Side-chain changes in an antibody Fv modeled against Q96EV2

The surface covered by this antibody Fv combined a serine-rich loop, the edges of nearby helices, and strands joined by a turn bearing an aspartate and a leucine. It belonged to the protein with UniProt accession Q96EV2.

The target sequence used: CVVSVEGLSSSTTDAQLKSLLMSVGPIQSLQMLPQQRKAIAKFKEPAHALAFQQKFHRHMIDLSHINVALIVE

The starting Fv: VH: QVQLVQSGGGLVQPGGSLRLSCAASGFTFRSYTMHWVRQAPGKGLEWVSGISGGGSDTHYADSVKGRFTISRDNSKNTVNLQMNSLRAEDTAVYYCARGPYWGSGYFDYWGQGTLVTVSS VL: DVVMTQSPLSLPVTLGQPASISCRSSQSLEHSSGETYLDWYVQKPGQSPQLLIYLGSNRASGVPDRISGSGSGTDFTLRISRVEAEDVGVYYCMQALQTPYTFGQGTKLEIK

Co-folded model of the target and the binder:
Amino acid sequence: CVVSVEGLSSSTTDAQLKSLLMSVGPIQSLQMLPQQRKAIAKFKEPAHALAFQQKFHRHMIDLSHINVALIVE
Amino acid sequence: QVQLVQSGGGLVQPGGSLRLSCAASGFTFRSYTMHWVRQAPGKGLEWVSGISGGGSDTHYADSVKGRFTISRDNSKNTVNLQMNSLRAEDTAVYYCARGPYWGSGYFDYWGQGTLVTVSS
Amino acid sequence: DVVMTQSPLSLPVTLGQPASISCRSSQSLEHSSGETYLDWYVQKPGQSPQLLIYLGSNRASGVPDRISGSGSGTDFTLRISRVEAEDVGVYYCMQALQTPYTFGQGTKLEIK
């Protein structure tokens, strides 16, 4: 259910990223880690975490390619 | 009515400097990436530089790295290109172009172009 | 850097006839989502470039149906089904997969 998103633009806000995550499915939490250019999000359904990773891994946002990884909990 | 109106340009000697400006209107400027693309006389298009919506991430073609600096002022809706250590091969018409925040490429609006001539 | 190679570089066409322009990339432009990061632009005489096609096959606003893009991976084609006088210009493909963005050399379309 958990994804990490790395390589975020320093100007990407939690609201912007939440909107992107929710375009795939409902989320339980989002933690922004801006000093690492990273965020960690938990989806309500594991299938949505996989779909998000498949769709957005290496997608460009604000001239930055992001890396999306599934995290085992 | 998206508009990109360019200013700056002109004739400069090799080794000199020049600053190009592009004034944006008709859209929420900070929500778009901005880019410079140049075209040497009789030649094709070459992407030169891009800047993120907030201005913190910048990218350059290898041919201009270390010499050109892209910047933006979101309070004035302008994107600028500072060109230092100019060379004859930098002679070109320079265009500013609007790019997306989400996604890549998709340069849907372009300025009118500004000629930069580097000649002794 | 991704190298983009266009052919032909000069394309004389009779009014009303079809035209095709080929573009080849040095590496795949396909993203894992299935999207193809390839744009086409035209620069008409005396004008700034303008966007025609994005993501391989989507027409930008105002672009007529007779202009289409196709292809995937490393091979792409722009087609004009019936050439009109206003189609005269230089056509460029551009890879948008990664910076630095790179253009093909351009194809000059002329009415013969």

All structures were computed, and every effect on binding was an estimate that no experiment had checked. Numbering ran sequentially along each chain. Binder residues carry VH or VL here, and those without a prefix are the target's. Each mutant was built from and compared with the reference, the best design up to that point.

VH S56A, in CDR-H2, was predicted to be tolerated, and the reference stayed. The serine had hydrogen-bonded to target S10, which the alanine only grazed. That hydroxyl apparently contributed little.

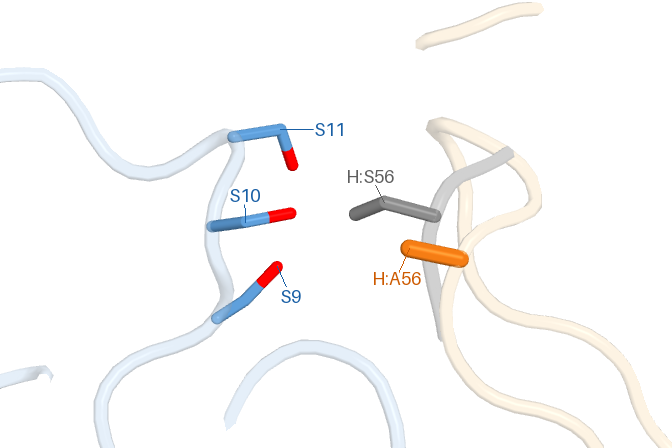
VH S56A beside target S9, S10 and S11, with the old side chain in gray, the new one in orange and target residues in blue. Dashes in these pictures mark polar contacts in a single prediction; some don't hold up in repeat predictions, and the text doesn't count them.

VL Q98F probably decreased predicted affinity and was set aside. The glutamine had lightly brushed M60 and H65, whereas the phenylalanine found no lasting partner. Neighboring VL L97 lost its backbone hydrogen bond to H65, so the ring may have disturbed the loop.

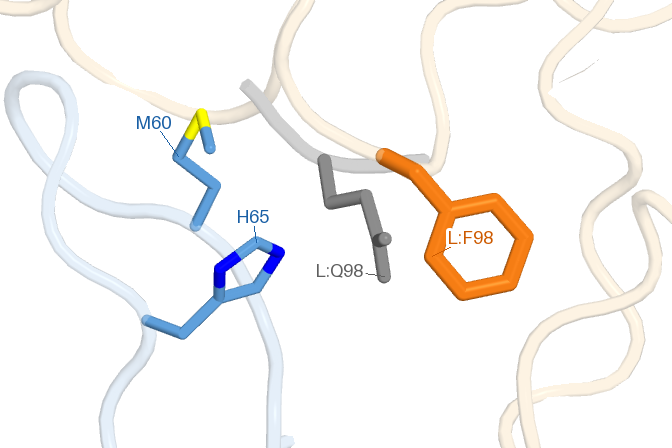
VL Q98F with target M60 and H65.

With VL H31Y, predicted affinity held about level, and the histidine stayed. It had rested against R58 and hydrogen-bonded to the H57 backbone. The tyrosine lay against R58 and H59 and bonded to H65 and the R58 backbone. Elsewhere VH D57 lost its salt bridge with R37, perhaps offsetting these gains.

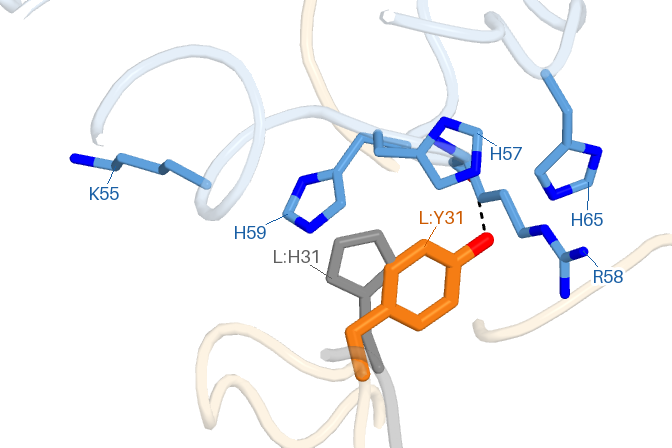
VL H31Y among target K55, H57, R58, H59 and H65.

VH S56D increased predicted affinity and became the reference. Like the serine, the aspartate hydrogen-bonded to S10, while adjacent VH D57 traded its bond to S9 for one to S64. Since alanine had been neutral here, the benefit likely came from the carboxylate, a strong hydrogen-bond acceptor whose charge could also complement nearby R37.

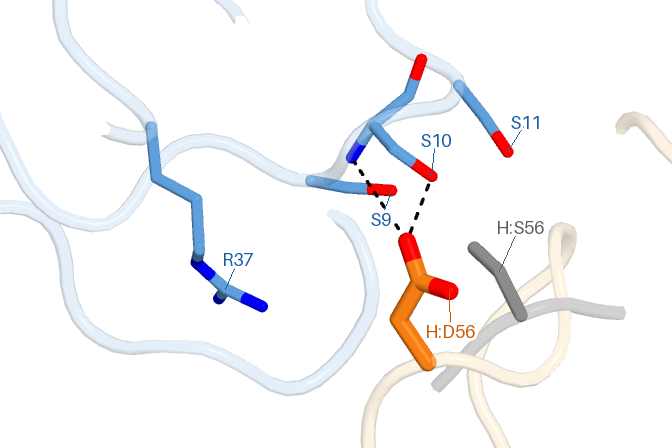
VH S56D with target S9, S10, S11 and R37.

VL S33Y left predicted affinity essentially unchanged and was not kept. The serine had leaned on K55, and the larger ring covered Q54 as well. However, VL S32 lost its hydrogen bond to the Q54 backbone, suggesting an even trade along this helix.

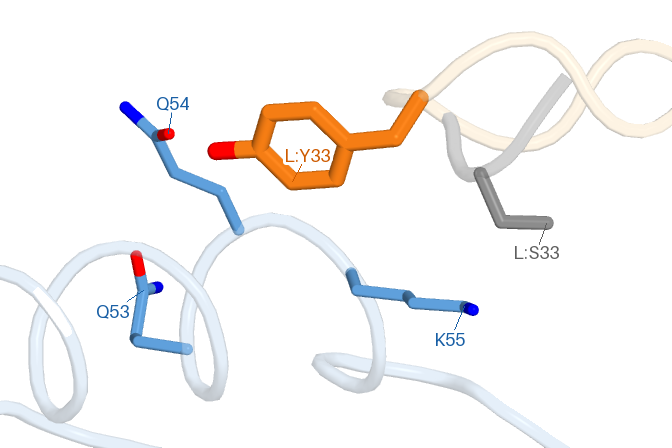
VL S33Y next to target Q53, Q54 and K55.

VH S52H was predicted to be severely damaging and was rejected. The small CDR-H2 serine had sat against D62 in the target's turn. With histidine, the complex could not be modeled reliably, so the new contacts were unknown. Lack of room for the ring was a plausible cause.

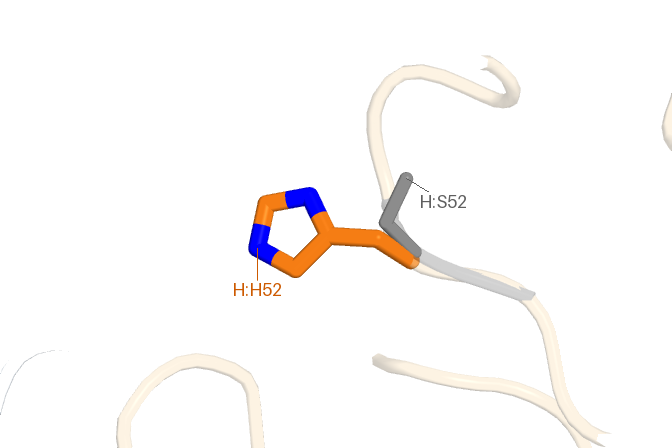
VH S52H, with the old binder laid onto the new pose and no target residue near enough to draw.

For VH G54N, the prediction was a tolerated change, leaving the reference in place. The glycine backbone had hydrogen-bonded to S11. The asparagine instead bonded to S10 and rested against S11, apparently an equivalent way to meet this polar loop.

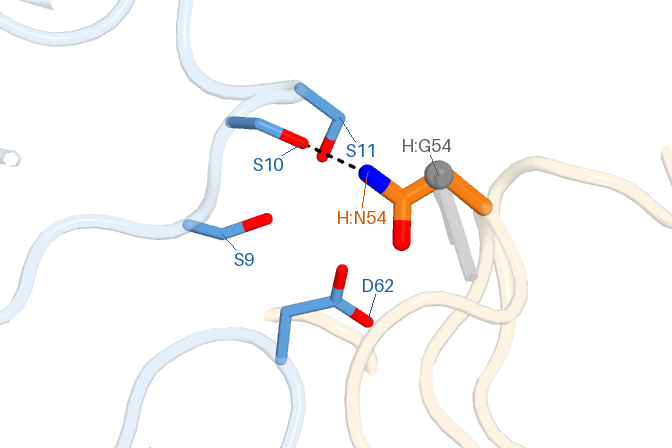
VH G54N with target S9, S10, S11 and D62.

At the same position, VH G54S was predicted to be advantageous, and it joined VH S56D in the reference. In place of the glycine's bond to S11, the serine hydrogen-bonded to S9 and, through its backbone, to D62. A short hydroxyl side chain seemed well sized to link the serine-rich loop with the turn.

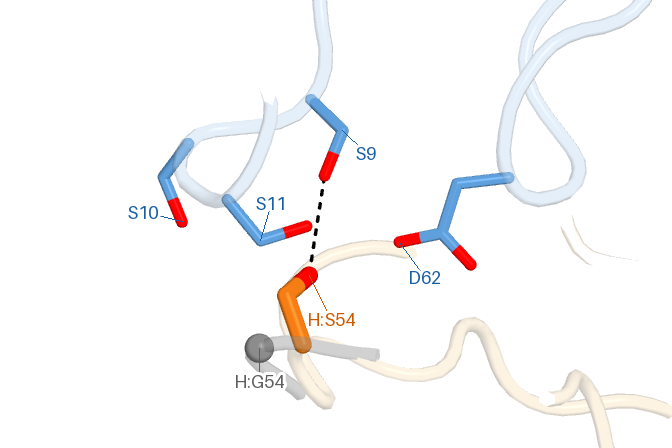
VH G54S with target S9, S10, S11 and D62.

VH S54H decreased predicted affinity, so the serine remained. The histidine kept a hydrogen bond to S9 and lay against S11, but the backbone bond to D62 disappeared, as did the bond from VH D56 to S10. The bulkier ring may have shifted CDR-H2 away from those partners.

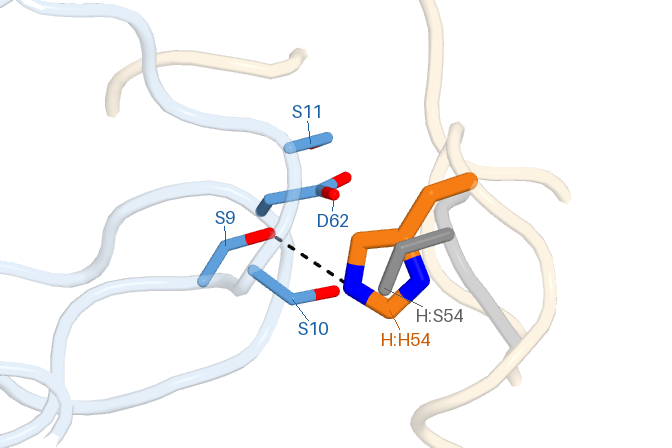
VH S54H with target S9, S10, S11 and D62.

In CDR-H3, VH G103T was predicted to be damaging and was dropped. The glycine had formed a backbone-to-backbone hydrogen bond with M60 on a target strand, while the threonine only skimmed H59 and M60. Farther away, VH S54 exchanged its bonds to S9 and D62 for bonds to S11, and VH D57 lost its salt bridge with R37.

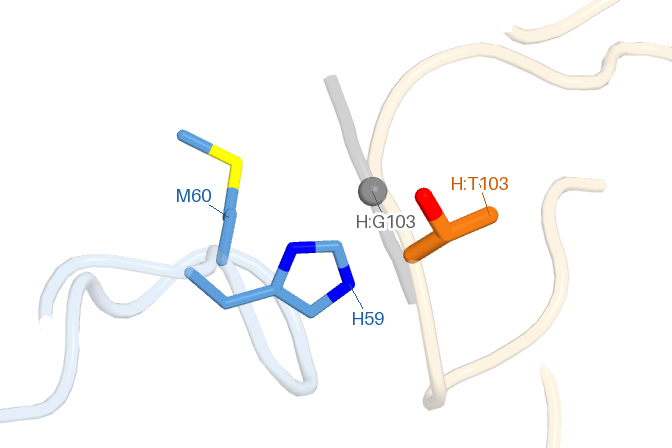
VH G103T beside target H59 and M60.

VL Y37N brought a decrease in predicted affinity, and the tyrosine was retained. In the reference it had made only glancing contact with H59, and the shorter asparagine made no consistent contact. So small a local loss did not readily explain the result, although VH S54 again lost its bonds to S9 and D62.

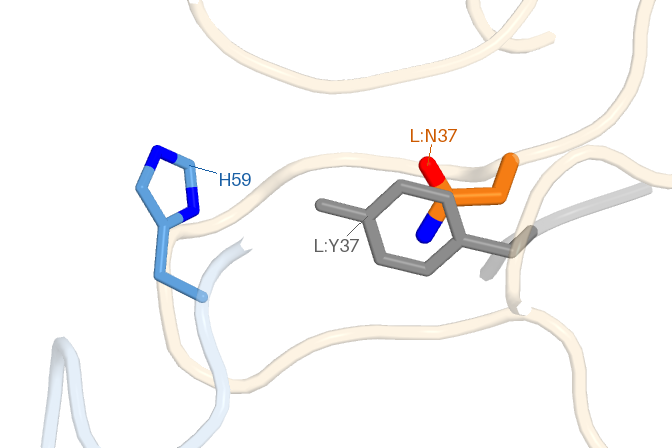
VL Y37N with target H59.

With VH G103S, predicted affinity increased, and this mutant became the reference. The serine gave up the glycine's backbone bond and scarcely met M60. Around it, however, VH W102 gained a backbone hydrogen bond to target H59, VH Y101 bonded to S9, and VH D56 settled against R37. The benefit therefore looked indirect. Serine may have allowed a useful adjustment of the loop that the branched threonine could not make without disturbing CDR-H2.

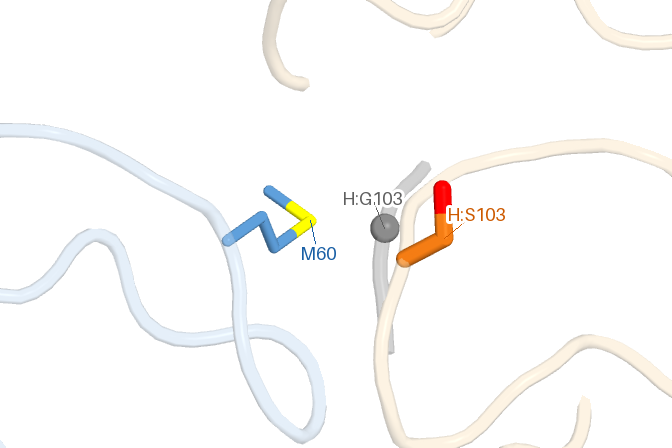
VH G103S beside target M60.

VH G50F sharply decreased predicted affinity and was discarded. The glycine had been just within reach of L63, and the mutant gave no trustworthy arrangement of the complex. Although phenylalanine often pairs well with leucine, VH T33, VH H35 and VH H59 already surrounded L63 and probably left no space.

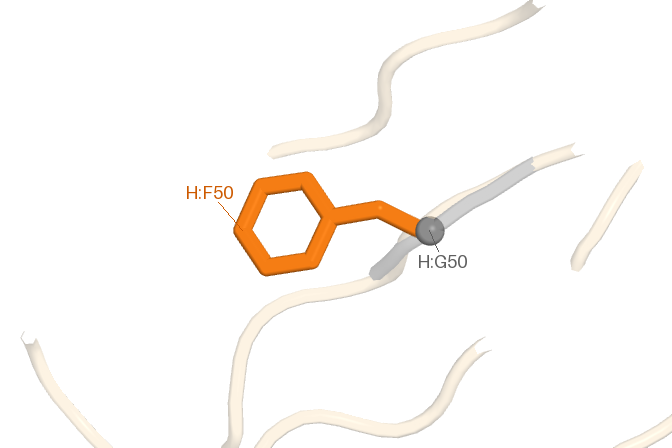
VH G50F, with the old binder superimposed on the new pose and no target residue within drawing range.

VH G53Y was predicted to be highly damaging, and the reference stood. The glycine backbone had hydrogen-bonded to D62. With tyrosine, the binder's placement was too uncertain to assign contacts. The ring may have crowded the target, or the loop may have needed a backbone shape favored by glycine.

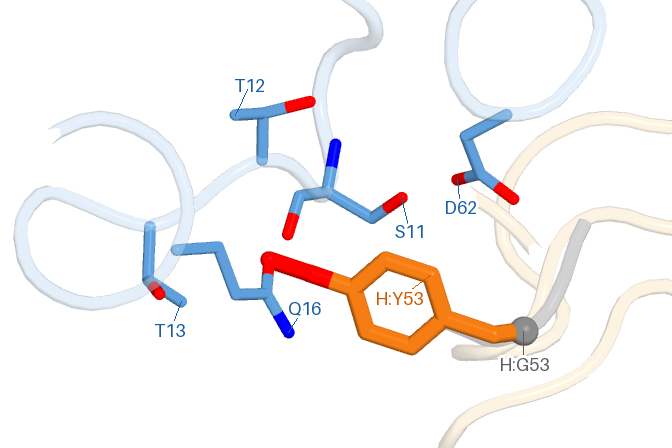
VH G53Y with target S11, T12, T13, Q16 and D62, the old binder overlaid on the new pose.

The best design overall carried VH G54S, VH S56D and VH G103S. Its predicted affinity was far higher than that of the starting Fv, and its interface was modeled with moderate confidence.

The final sequence: VH: QVQLVQSGGGLVQPGGSLRLSCAASGFTFRSYTMHWVRQAPGKGLEWVSGISGSGDDTHYADSVKGRFTISRDNSKNTVNLQMNSLRAEDTAVYYCARGPYWSSGYFDYWGQGTLVTVSS VL: DVVMTQSPLSLPVTLGQPASISCRSSQSLEHSSGETYLDWYVQKPGQSPQLLIYLGSNRASGVPDRISGSGSGTDFTLRISRVEAEDVGVYYCMQALQTPYTFGQGTKLEIK

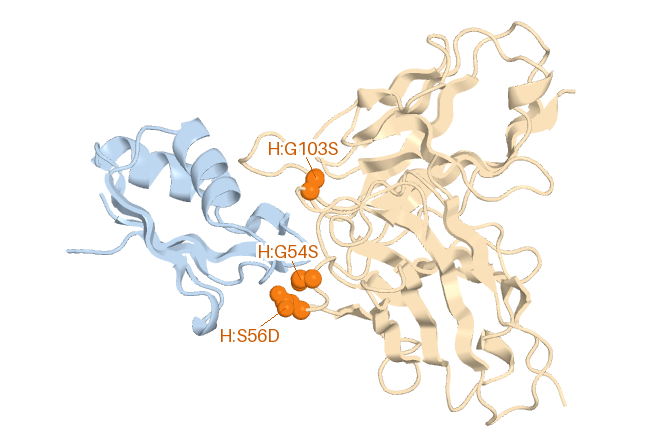
The whole final complex, with the target in pale blue, the binder in pale orange and the side chains of VH G54S, VH S56D and VH G103S as orange spheres.

Taken together, the predictions favored a close fit around target D62 and L63, supplied by VH T33, VH H35, VH S52, VH G53 and VH H59. In CDR-H3, the aromatic VH Y101 and VH W102 covered I61, with the tyrosine also hydrogen-bonding to the serine-rich loop, though neither was varied. VL H31 through VL S33 met the stretch from Q54 to H59, and the VL L97 backbone held H65.

The preferred side chains were short and polar: serine at VH 54 to reach S9 and D62, aspartate at VH 56 alongside VH D57 to face S10 and R37, and unbranched serine at VH 103. Tyrosine at VL 31 or VL 33 offered no predicted gain. The models argued against histidine at VH 54, threonine at VH 103, asparagine in place of VL Y37 and probably phenylalanine at VL 98. Most strongly, they favored keeping VH 50, VH 52 and VH 53 small, with no rings introduced beside the target's turn.